# Editing an antibody Fv against a DUF7668 protein

The target was a bacterial DUF7668 domain-containing protein: MDLELSTFIPIIKEMVYHISIDDYASIERKGQNGDILVEDLAYVIHLYPYTIIPLPDEAFDLAESYFIEEKKSLDVYIPFWTKEEGRSDLMLALSCYINDGAEEVIIYDVYIP

The starting Fv, with each chain numbered sequentially, was: VH: QVQLQESGPGLVKPSETLSLTCTVSGFSVSGRHWHWVRQAPGKGLEWLGVIERYDNTHYNTPFTSRLTISVDTSKNQFSLKLSSVTAADTAVYYCARSRTFYFDHWGQGTLVTVSS VL: EIVLTQSPDFQSVTPKEKVTITCRASQSVLGFLHWYQQKPDQSPKLLIKHAKFLVSGIPSRFSGSGSGTDFTLTINSLEAEDAATYYCQQMLTLPSTFGQGTKLEIK

Structure prediction before any mutation:
Amino acid sequence: MDLELSTFIPIIKEMVYHISIDDYASIERKGQNGDILVEDLAYVIHLYPYTIIPLPDEAFDLAESYFIEEKKSLDVYIPFWTKEEGRSDLMLALSCYINDGAEEVIIYDVYIP
Amino acid sequence: QVQLQESGPGLVKPSETLSLTCTVSGFSVSGRHWHWVRQAPGKGLEWLGVIERYDNTHYNTPFTSRLTISVDTSKNQFSLKLSSVTAADTAVYYCARSRTFYFDHWGQGTLVTVSS
Amino acid sequence: EIVLTQSPDFQSVTPKEKVTITCRASQSVLGFLHWYQQKPDQSPKLLIKHAKFLVSGIPSRFSGSGSGTDFTLTINSLEAEDAATYYCQQMLTLPSTFGQGTKLEIK
């Protein structure tokens, strides 16, 4: 079963919205931080010198996605957007999959290429 | 739990290609950031390069013409090839994973000696 | 390339004393500076991430501070097992770089 980015866009938008308002409790409650400590994620976002904002629709035109057969997941790489920069150098790396009929999105890295 | 293990020949002749493999267990090699770092005897740590995706690599400047890092998803491994080696390439080679800007897992290291 | 310069290169210390190691970056790394401990014939071990956050399982006698270009690793009340070489590291900007290392020995 192939996974498509469009299936996960609503969840990714909501996730970045929570990040943009410092709502890491929602991220952790949904298990979206995976095995990254939510405080590591929060600290990286707070140290980054620009203001993270919700993803505009055009942000998904810049996303790269890869279906990973052995994981049954779609790996997605998408830039954050900031008030100051628009598209940021700061990247969000996600693992997207279906678990018991439910779409799930897990953050597995935040980095600068 | 993630474990990284380097393997490859411990002795390489000058001018030949050094080839190492890192076997990843407890985690998929796909979609993570995998690094090679080396340490010459008695010296400090030197970052060699990273593969961020299947074909997105960054190499440290002195190695751009000699270094190749690649991933083999079928074996859950990533590898290093360093061509045209000299005695200056004698070092312990480490594979490592990064996330959120630091190395969270290291292999045990393997010594490679370049000698006739 | 961001050069990280550690000080001192070497220090011989008495158990129970306080040890301070510095790392100076050639340009700002914000708070993305990390400290590793390496014992002979072992791989590096992460102690402090993001300048000041102690990694789980690392003794509380280790602490880190600093931001921008000037960073400090402190060992309060040195133990014999802390004899090792210590490295700072950044990966805000590729290539990732390490300091040259600080070797601590016990008197």
């Amino acid at each position: 079963m192939d996974l498509e980015l469009s299936t996960f866009i609503p969840i990714i938008k909501e996730m970045v919205y929570h990040i943009s308002i410092d709502d890491y409790a929602s991220i952790e409650r949904k298990g979206q931080n995976g095995d990254i400590l939510v405080e590591d994620l929060a600290y990286v976002i707070h140290l980054y010198p620009y203001t993270i904002i919700p993803l505009p629709d055009e942000a998904f035109d810049l996303a790269e996605s890869y279906f990973i057969e052995e994981k049954k997941s779609l790996d997605v790489y998408i830039p954050f957007w900031t008030k100051e920069e628009g598209r940021s150098d700061l990247m969000l790396a996600l693992s997207c999959y279906i678990n018991d009929g439910a779409e799930e999105v897990i953050i597995y890295d935040v980095y600068i290429p | 739990q993630v474990q990284l293990q380097e393997s490859g020949p411990g002795l390489v002749k000058p001018s030949e290609t050094l080839s190492l493999t890192c076997t990843v267990s407890g985690f998929s090699v796909s979609g993570r950031h995998w690094h090679w770092v080396r340490q010459a005897p008695g010296k400090g740590l030197e970052w060699l390069g990273v593969i961020e995706r299947y074909d997105n690599t960054h190499y440290n400047t002195p190695f751009t013409s000699r270094l190749t890092i690649s991933v083999d998803t079928s074996k859950n491994q990533f590898s290093l090839k360093l061509s045209s080696v000299t005695a200056a390439d004698t070092a312990v080679y480490y594979c490592a994973r990064s996330r959120t800007f630091y190395f969270d897992h290291w292999g045990q290291g393997t010594l490679v000696t370049v000698s006739s | 390339e961001i050069v990280l310069t550690q000080s001192p290169d070497f220090q011989s210390v008495t158990p129970k004393e306080k040890v301070t190691i510095t790392c100076r970056a050639s340009q700002s790394v914000l708070g993305f500076l990390h400290w590793y401990q390496q014992k002979p014939d072992q791989s590096p071990k992460l102690l402090i991430k993001h300048a000041k956050f102690l990694v789980s399982g690392i003794p509380s006698r280790f602490s880190g501070s600093g931001s921008g270009t000037d960073f400090t690793l402190t060992i309060n009340s040195l133990e014999a097992e802390d004899a090792a070489t210590y490295y700072c590291q950044q990966m805000l900007t590729l290539p990732s770089t390490f300091g040259q290392g600080t070797k601590l020995e016990i008197k």

All structures and effects on binding were computed, not measured, and each outcome reflects how a structure prediction model rated the interface.

Mutant 1. Heavy-chain S28W with F101I gave far lower predicted affinity than the starting design. S28 had hydrogen-bonded to target E70 and touched K71, while F101 had rested against target V44, Y111 and I112. The mutant could not be placed reliably, and neither edit could be blamed alone.

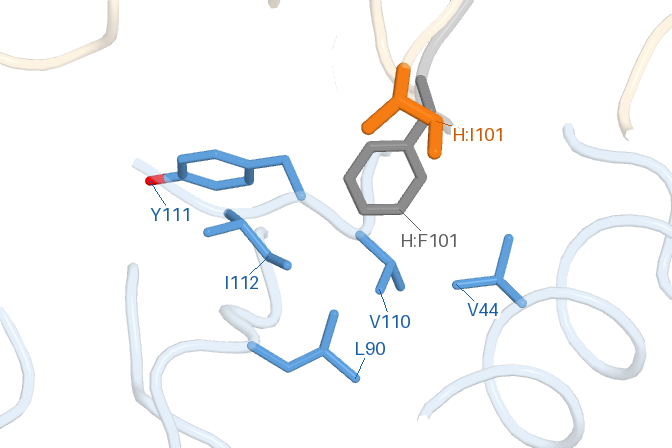
Heavy-chain F101I is overlaid on the earlier pose, with the old side chain gray, the new one orange, and target V44, Y111, I112 and neighbours blue. The close-ups each come from a single predicted structure, whose polar contacts are dashed; the text goes by what most predictions agree on, which may be fewer bonds.

Mutant 2. Heavy-chain H58W left the prediction essentially unchanged and was not kept. Neither side chain touched the target consistently, which probably explains why the larger ring was tolerated.

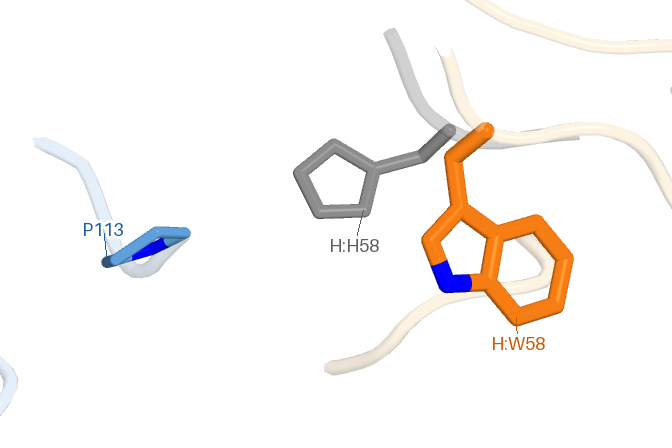
Heavy-chain H58W is shown with target P113.

Mutant 3. Heavy-chain G31R with R99Q came out far behind in the prediction. The G31 backbone had hydrogen-bonded to target Y77 and Y108, and R99 had formed a salt bridge with target D35. Neutral glutamine cannot make that bridge, but without a dependable pose the cause remained open.

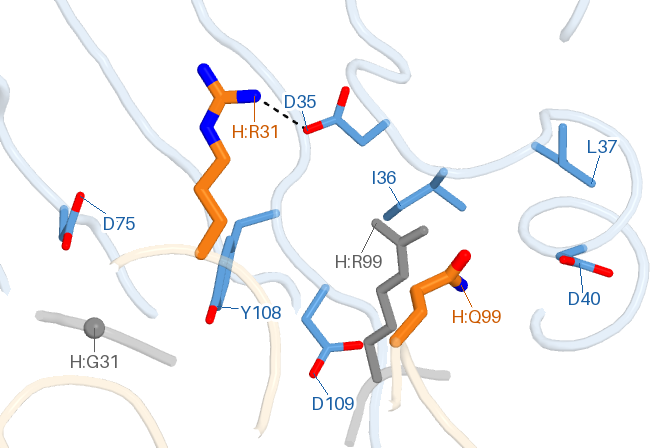
Heavy-chain G31R and R99Q appear with target D35, I36, D75, Y108 and D109.

Mutant 4. Heavy-chain R99D was predicted to bind far worse, and no trustworthy complex emerged. Besides its salt bridge, the arginine had hydrogen-bonded to the backbone of target D35 and leaned on I36. Aspartate is shorter and would probably be repelled by this acidic patch.

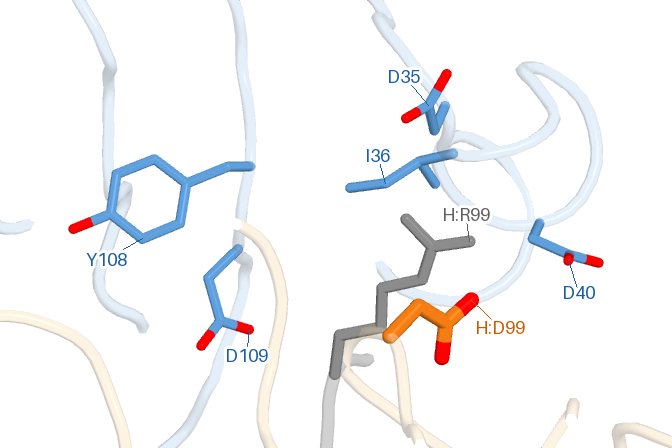
Heavy-chain R99D is drawn with target D35, I36, D40 and D109.

Mutant 5. The predicted effect of heavy-chain G31W was negative. Backbone hydrogen bonds to target Y77 and Y108 gave way to packing against K71, S95 and Y108, while heavy-chain S28 lost touch with target K71. The bulky ring apparently did not repay what it displaced.

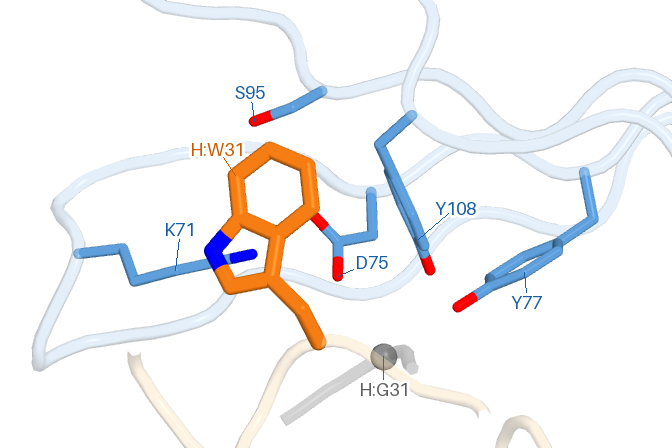
Heavy-chain G31W is shown among target K71, Y77, S95 and Y108.

Mutant 6. Light-chain F32N with F53M was far inferior by the score. F32 had covered target V44 and L47, and F53 had lain against Y43 on the same helix. Aromatic rings plausibly suit that hydrophobic face, although the mutant's placement was too uncertain to interpret.

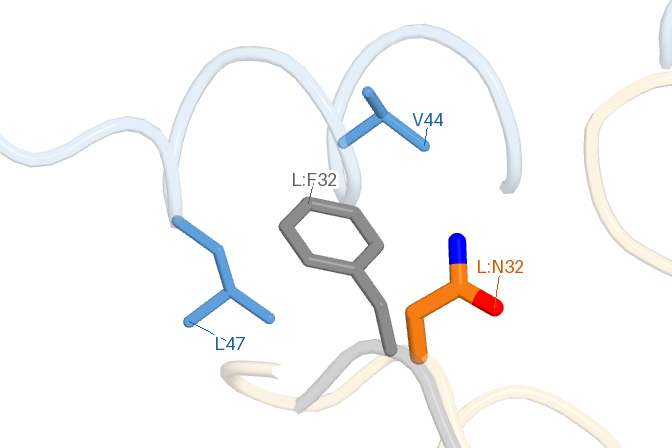
Light-chain F32N appears with target V44 and L47.

Mutant 7. Heavy-chain G31S with R53Y gave higher predicted affinity and replaced the starting design as the incumbent. In CDR-H1, S31 hydrogen-bonded to target K71 and D75 and touched Y108. In CDR-H2, Y53 gave up arginine's salt bridge to target E64 but packed against E64, Y66, Y77 and Y111. The small hydroxyl side chain beside charged partners, the ring among tyrosines, or both may have helped.

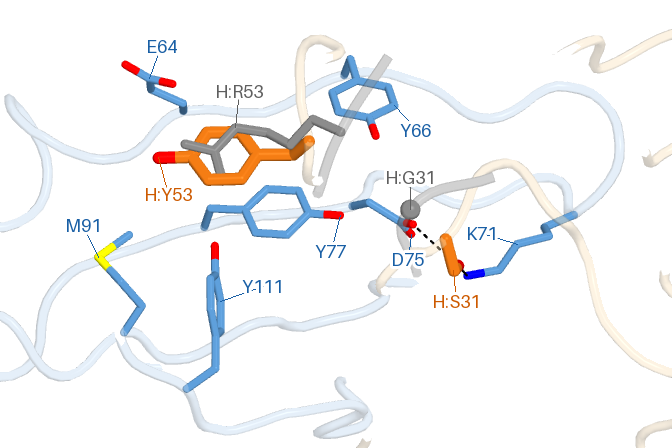
Heavy-chain G31S and R53Y are drawn with target E64, Y66, K71, D75, Y77 and Y111.

Mutant 8. Heavy-chain R99I with light-chain F32W fell far behind the new incumbent in the prediction. In that incumbent, R99 lay along target I36, Y108 and D109 and hydrogen-bonded to the Y108 backbone; isoleucine kept only I36. W32 retained target V44 and L47 and added I112. The lost arginine looked the likelier cause, though it was not isolated here.

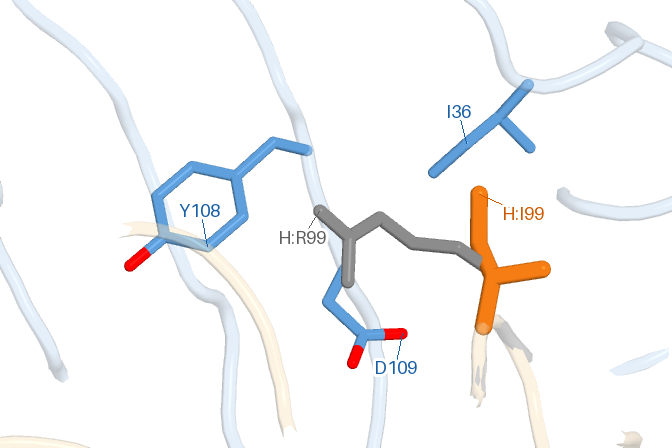
Heavy-chain R99I is shown with target I36, Y108 and D109.

Mutant 9. With heavy-chain S30I and S31I, predicted affinity was far lower. The isoleucines preserved packing against target I68 and Y108, but the serines' hydrogen bonds to target E70, K71 and D75 vanished. This charged edge seemed to need polar partners.

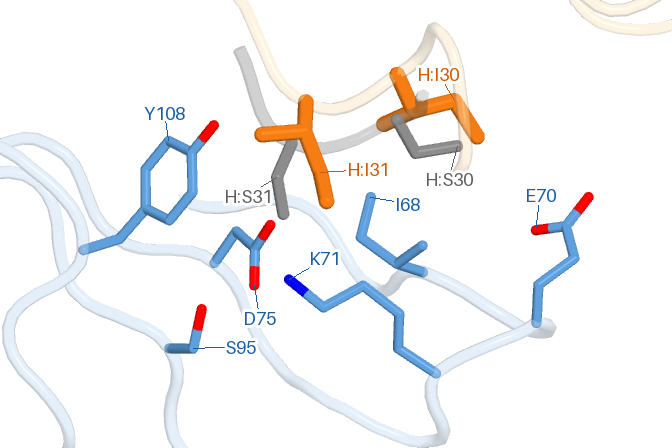
Heavy-chain S30I and S31I appear with target I68, E70, K71, D75 and Y108.

Mutant 10. Heavy-chain R99Q, this time alone, was predicted to bind worse. Glutamine only grazed target I36 and D109 and lost the hydrogen bond to the Y108 backbone. Polarity was apparently no substitute for arginine's reach and charge.

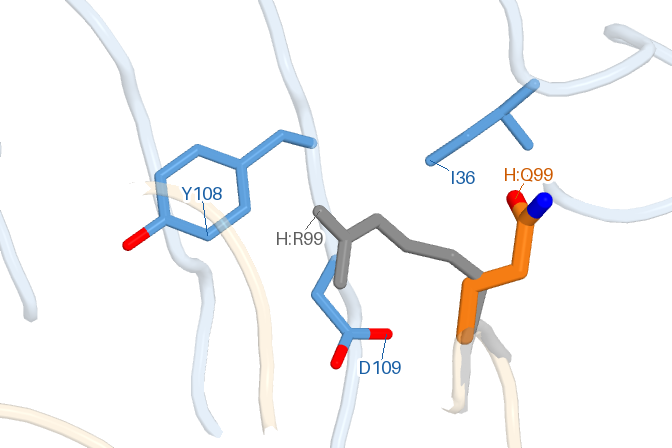
Heavy-chain R99Q is drawn with target I36, Y108 and D109.

Mutant 11. Heavy-chain H33Y had a strongly negative predicted effect. Histidine had hydrogen-bonded to target D109 and packed against both D109 and Y111, whereas tyrosine kept only Y111. The longer side chain may have been unable to aim its hydroxyl at the aspartate.

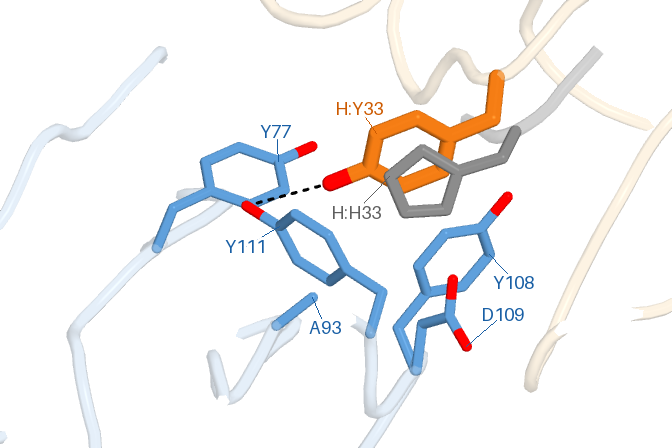
Heavy-chain H33Y is shown with target Y77, Y108, D109 and Y111.

Mutant 12. Heavy-chain S31N with R99V was inferior by the score. N31 kept the contacts with target K71 and Y108 but lost the hydrogen bond to D75. V99 reached target I36 but no longer Y108 or D109. Either loss could have mattered.

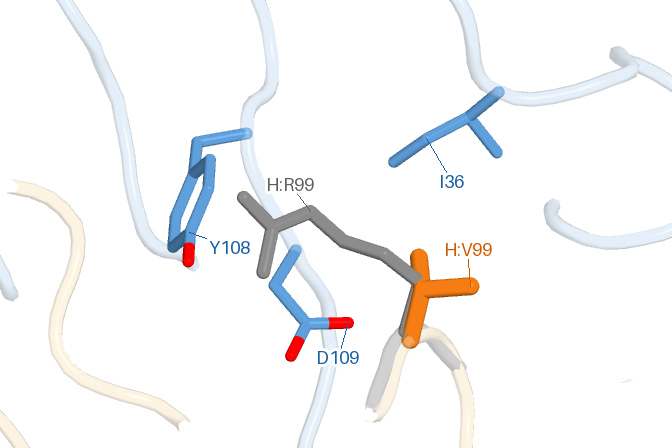
Heavy-chain R99V appears with target I36, Y108 and D109.

Mutant 13. Light-chain G31L was predicted to bind far worse. Glycine had scarcely brushed target L47, and leucine packed against it, a seemingly suitable hydrophobic pairing. The contacts did not explain the result.

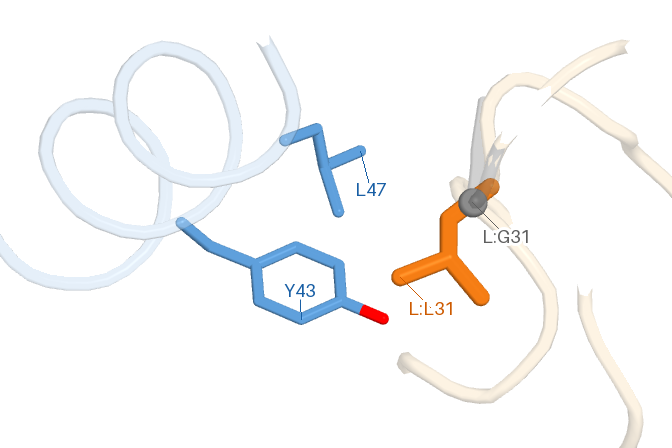
Light-chain G31L is drawn with target Y43 and L47.

Mutant 14. Heavy-chain R99L with F101W lowered predicted affinity sharply and left the binding mode unresolved. Leucine cannot supply arginine's hydrogen bond to the target Y108 backbone. Tryptophan may also have crowded the site that F101 had filled among target V44, L90, Y111 and I112.

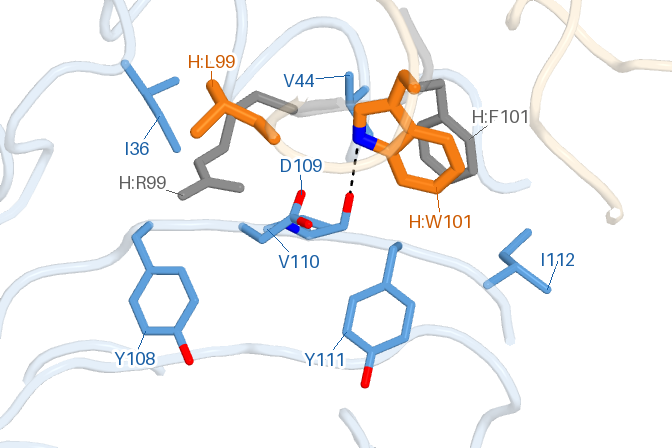
Heavy-chain R99L and F101W are shown with target I36, V44, Y108, Y111 and I112.

Mutant 15. Heavy-chain R32H came out far behind in the prediction. A hydrogen bond from its backbone to target Y108 was replaced by packing. Heavy-chain R99 also lost target D109, and heavy-chain T100 lost target I36, suggesting that this CDR-H1 arginine helped to position CDR-H3.

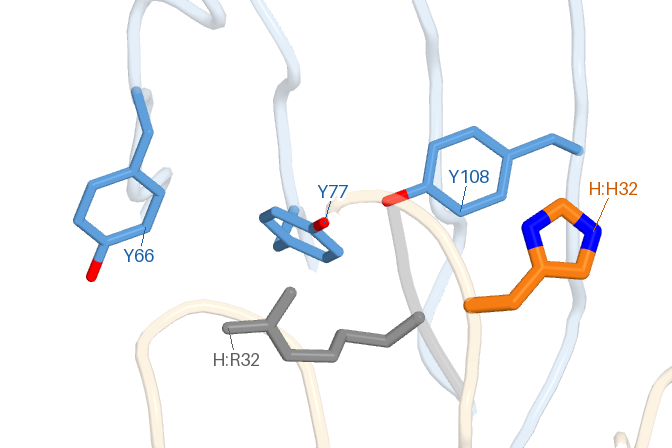
Heavy-chain R32H appears with target Y66, Y77 and Y108.

Mutant 16. Heavy-chain Y54N with Y102W was far inferior by the score. Y54 had rested on target E64 and Y66, while N54 found no lasting partner. Y102 had hydrogen-bonded to target D40, whereas W102 lay against target I112. The antibody's pose also changed, so local explanations were uncertain.

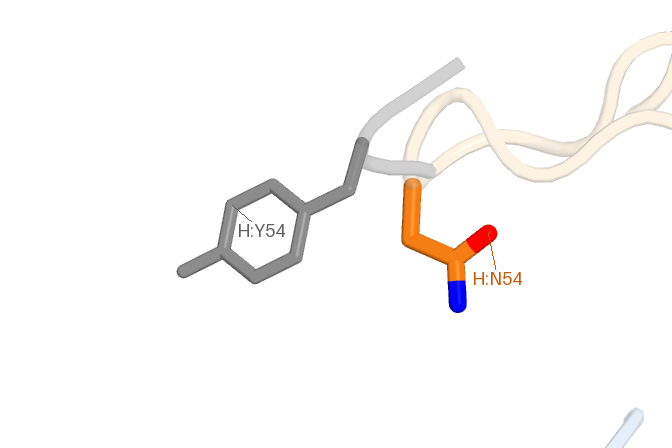
Heavy-chain Y54N is shown with the old binder overlaid on the new pose and no target residue near enough to draw.

Mutant 17. Heavy-chain T100L came out ahead in the prediction and became the incumbent. Leucine kept the contact with target I36 and the hydrogen bond from its own backbone to target D109, while its packing shifted from D40 and V44 to D109 and V110. Neighbouring heavy-chain F101 also gained target V110. The larger nonpolar side chain probably fitted better between I36 and V110 of the target, outweighing some lost light-chain packing.

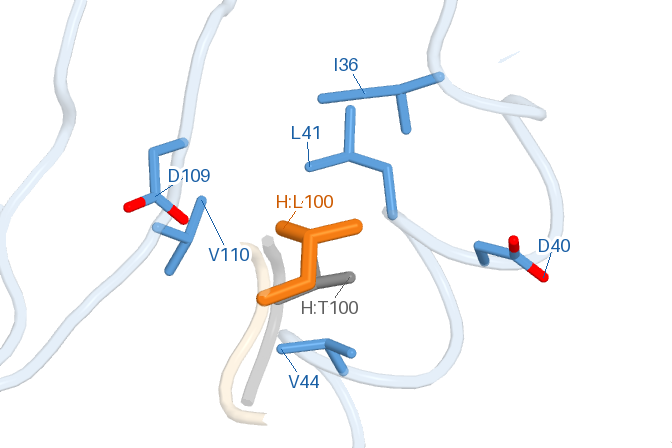
Heavy-chain T100L is drawn with target I36, D40, V44, D109 and V110.

The best design carried heavy-chain G31S, R53Y and T100L and was predicted to bind far better than the start: VH: QVQLQESGPGLVKPSETLSLTCTVSGFSVSSRHWHWVRQAPGKGLEWLGVIEYYDNTHYNTPFTSRLTISVDTSKNQFSLKLSSVTAADTAVYYCARSRLFYFDHWGQGTLVTVSS VL: EIVLTQSPDFQSVTPKEKVTITCRASQSVLGFLHWYQQKPDQSPKLLIKHAKFLVSGIPSRFSGSGSGTDFTLTINSLEAEDAATYYCQQMLTLPSTFGQGTKLEIK

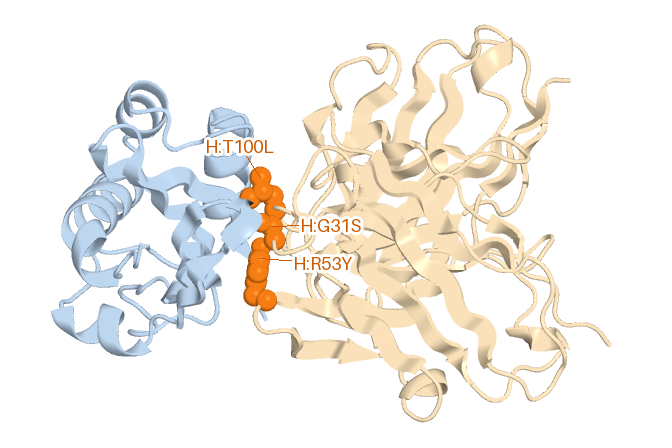
The final complex shows the target in pale blue, the binder in pale orange and the side chains that differ from the start as orange spheres.

Against this target, the predictions favored a heavy-chain CDR-H3 combining charge with hydrophobic packing. In the final model, R99 formed a salt bridge with target D35 and hydrogen-bonded to the Y108 backbone, while L100 and F101 covered the target patch around I36, V44, V110 and I112. Elsewhere on the heavy chain, they favored small polar residues at 28, 30 and 31, facing target E70 and K71, and tyrosines at 53 and 54, facing the target's tyrosine-rich strands. Light-chain F32 and F53 supplied rings against the target helix spanning D40 to L47. Support for these serines and aromatic residues came mostly from paired edits.

Single edits gave the clearest warnings: the predictions disfavored replacing heavy-chain R99 with an acid or an amide, exchanging heavy-chain R32 for histidine or H33 for tyrosine, and adding a bulky side chain at position 31 of either chain.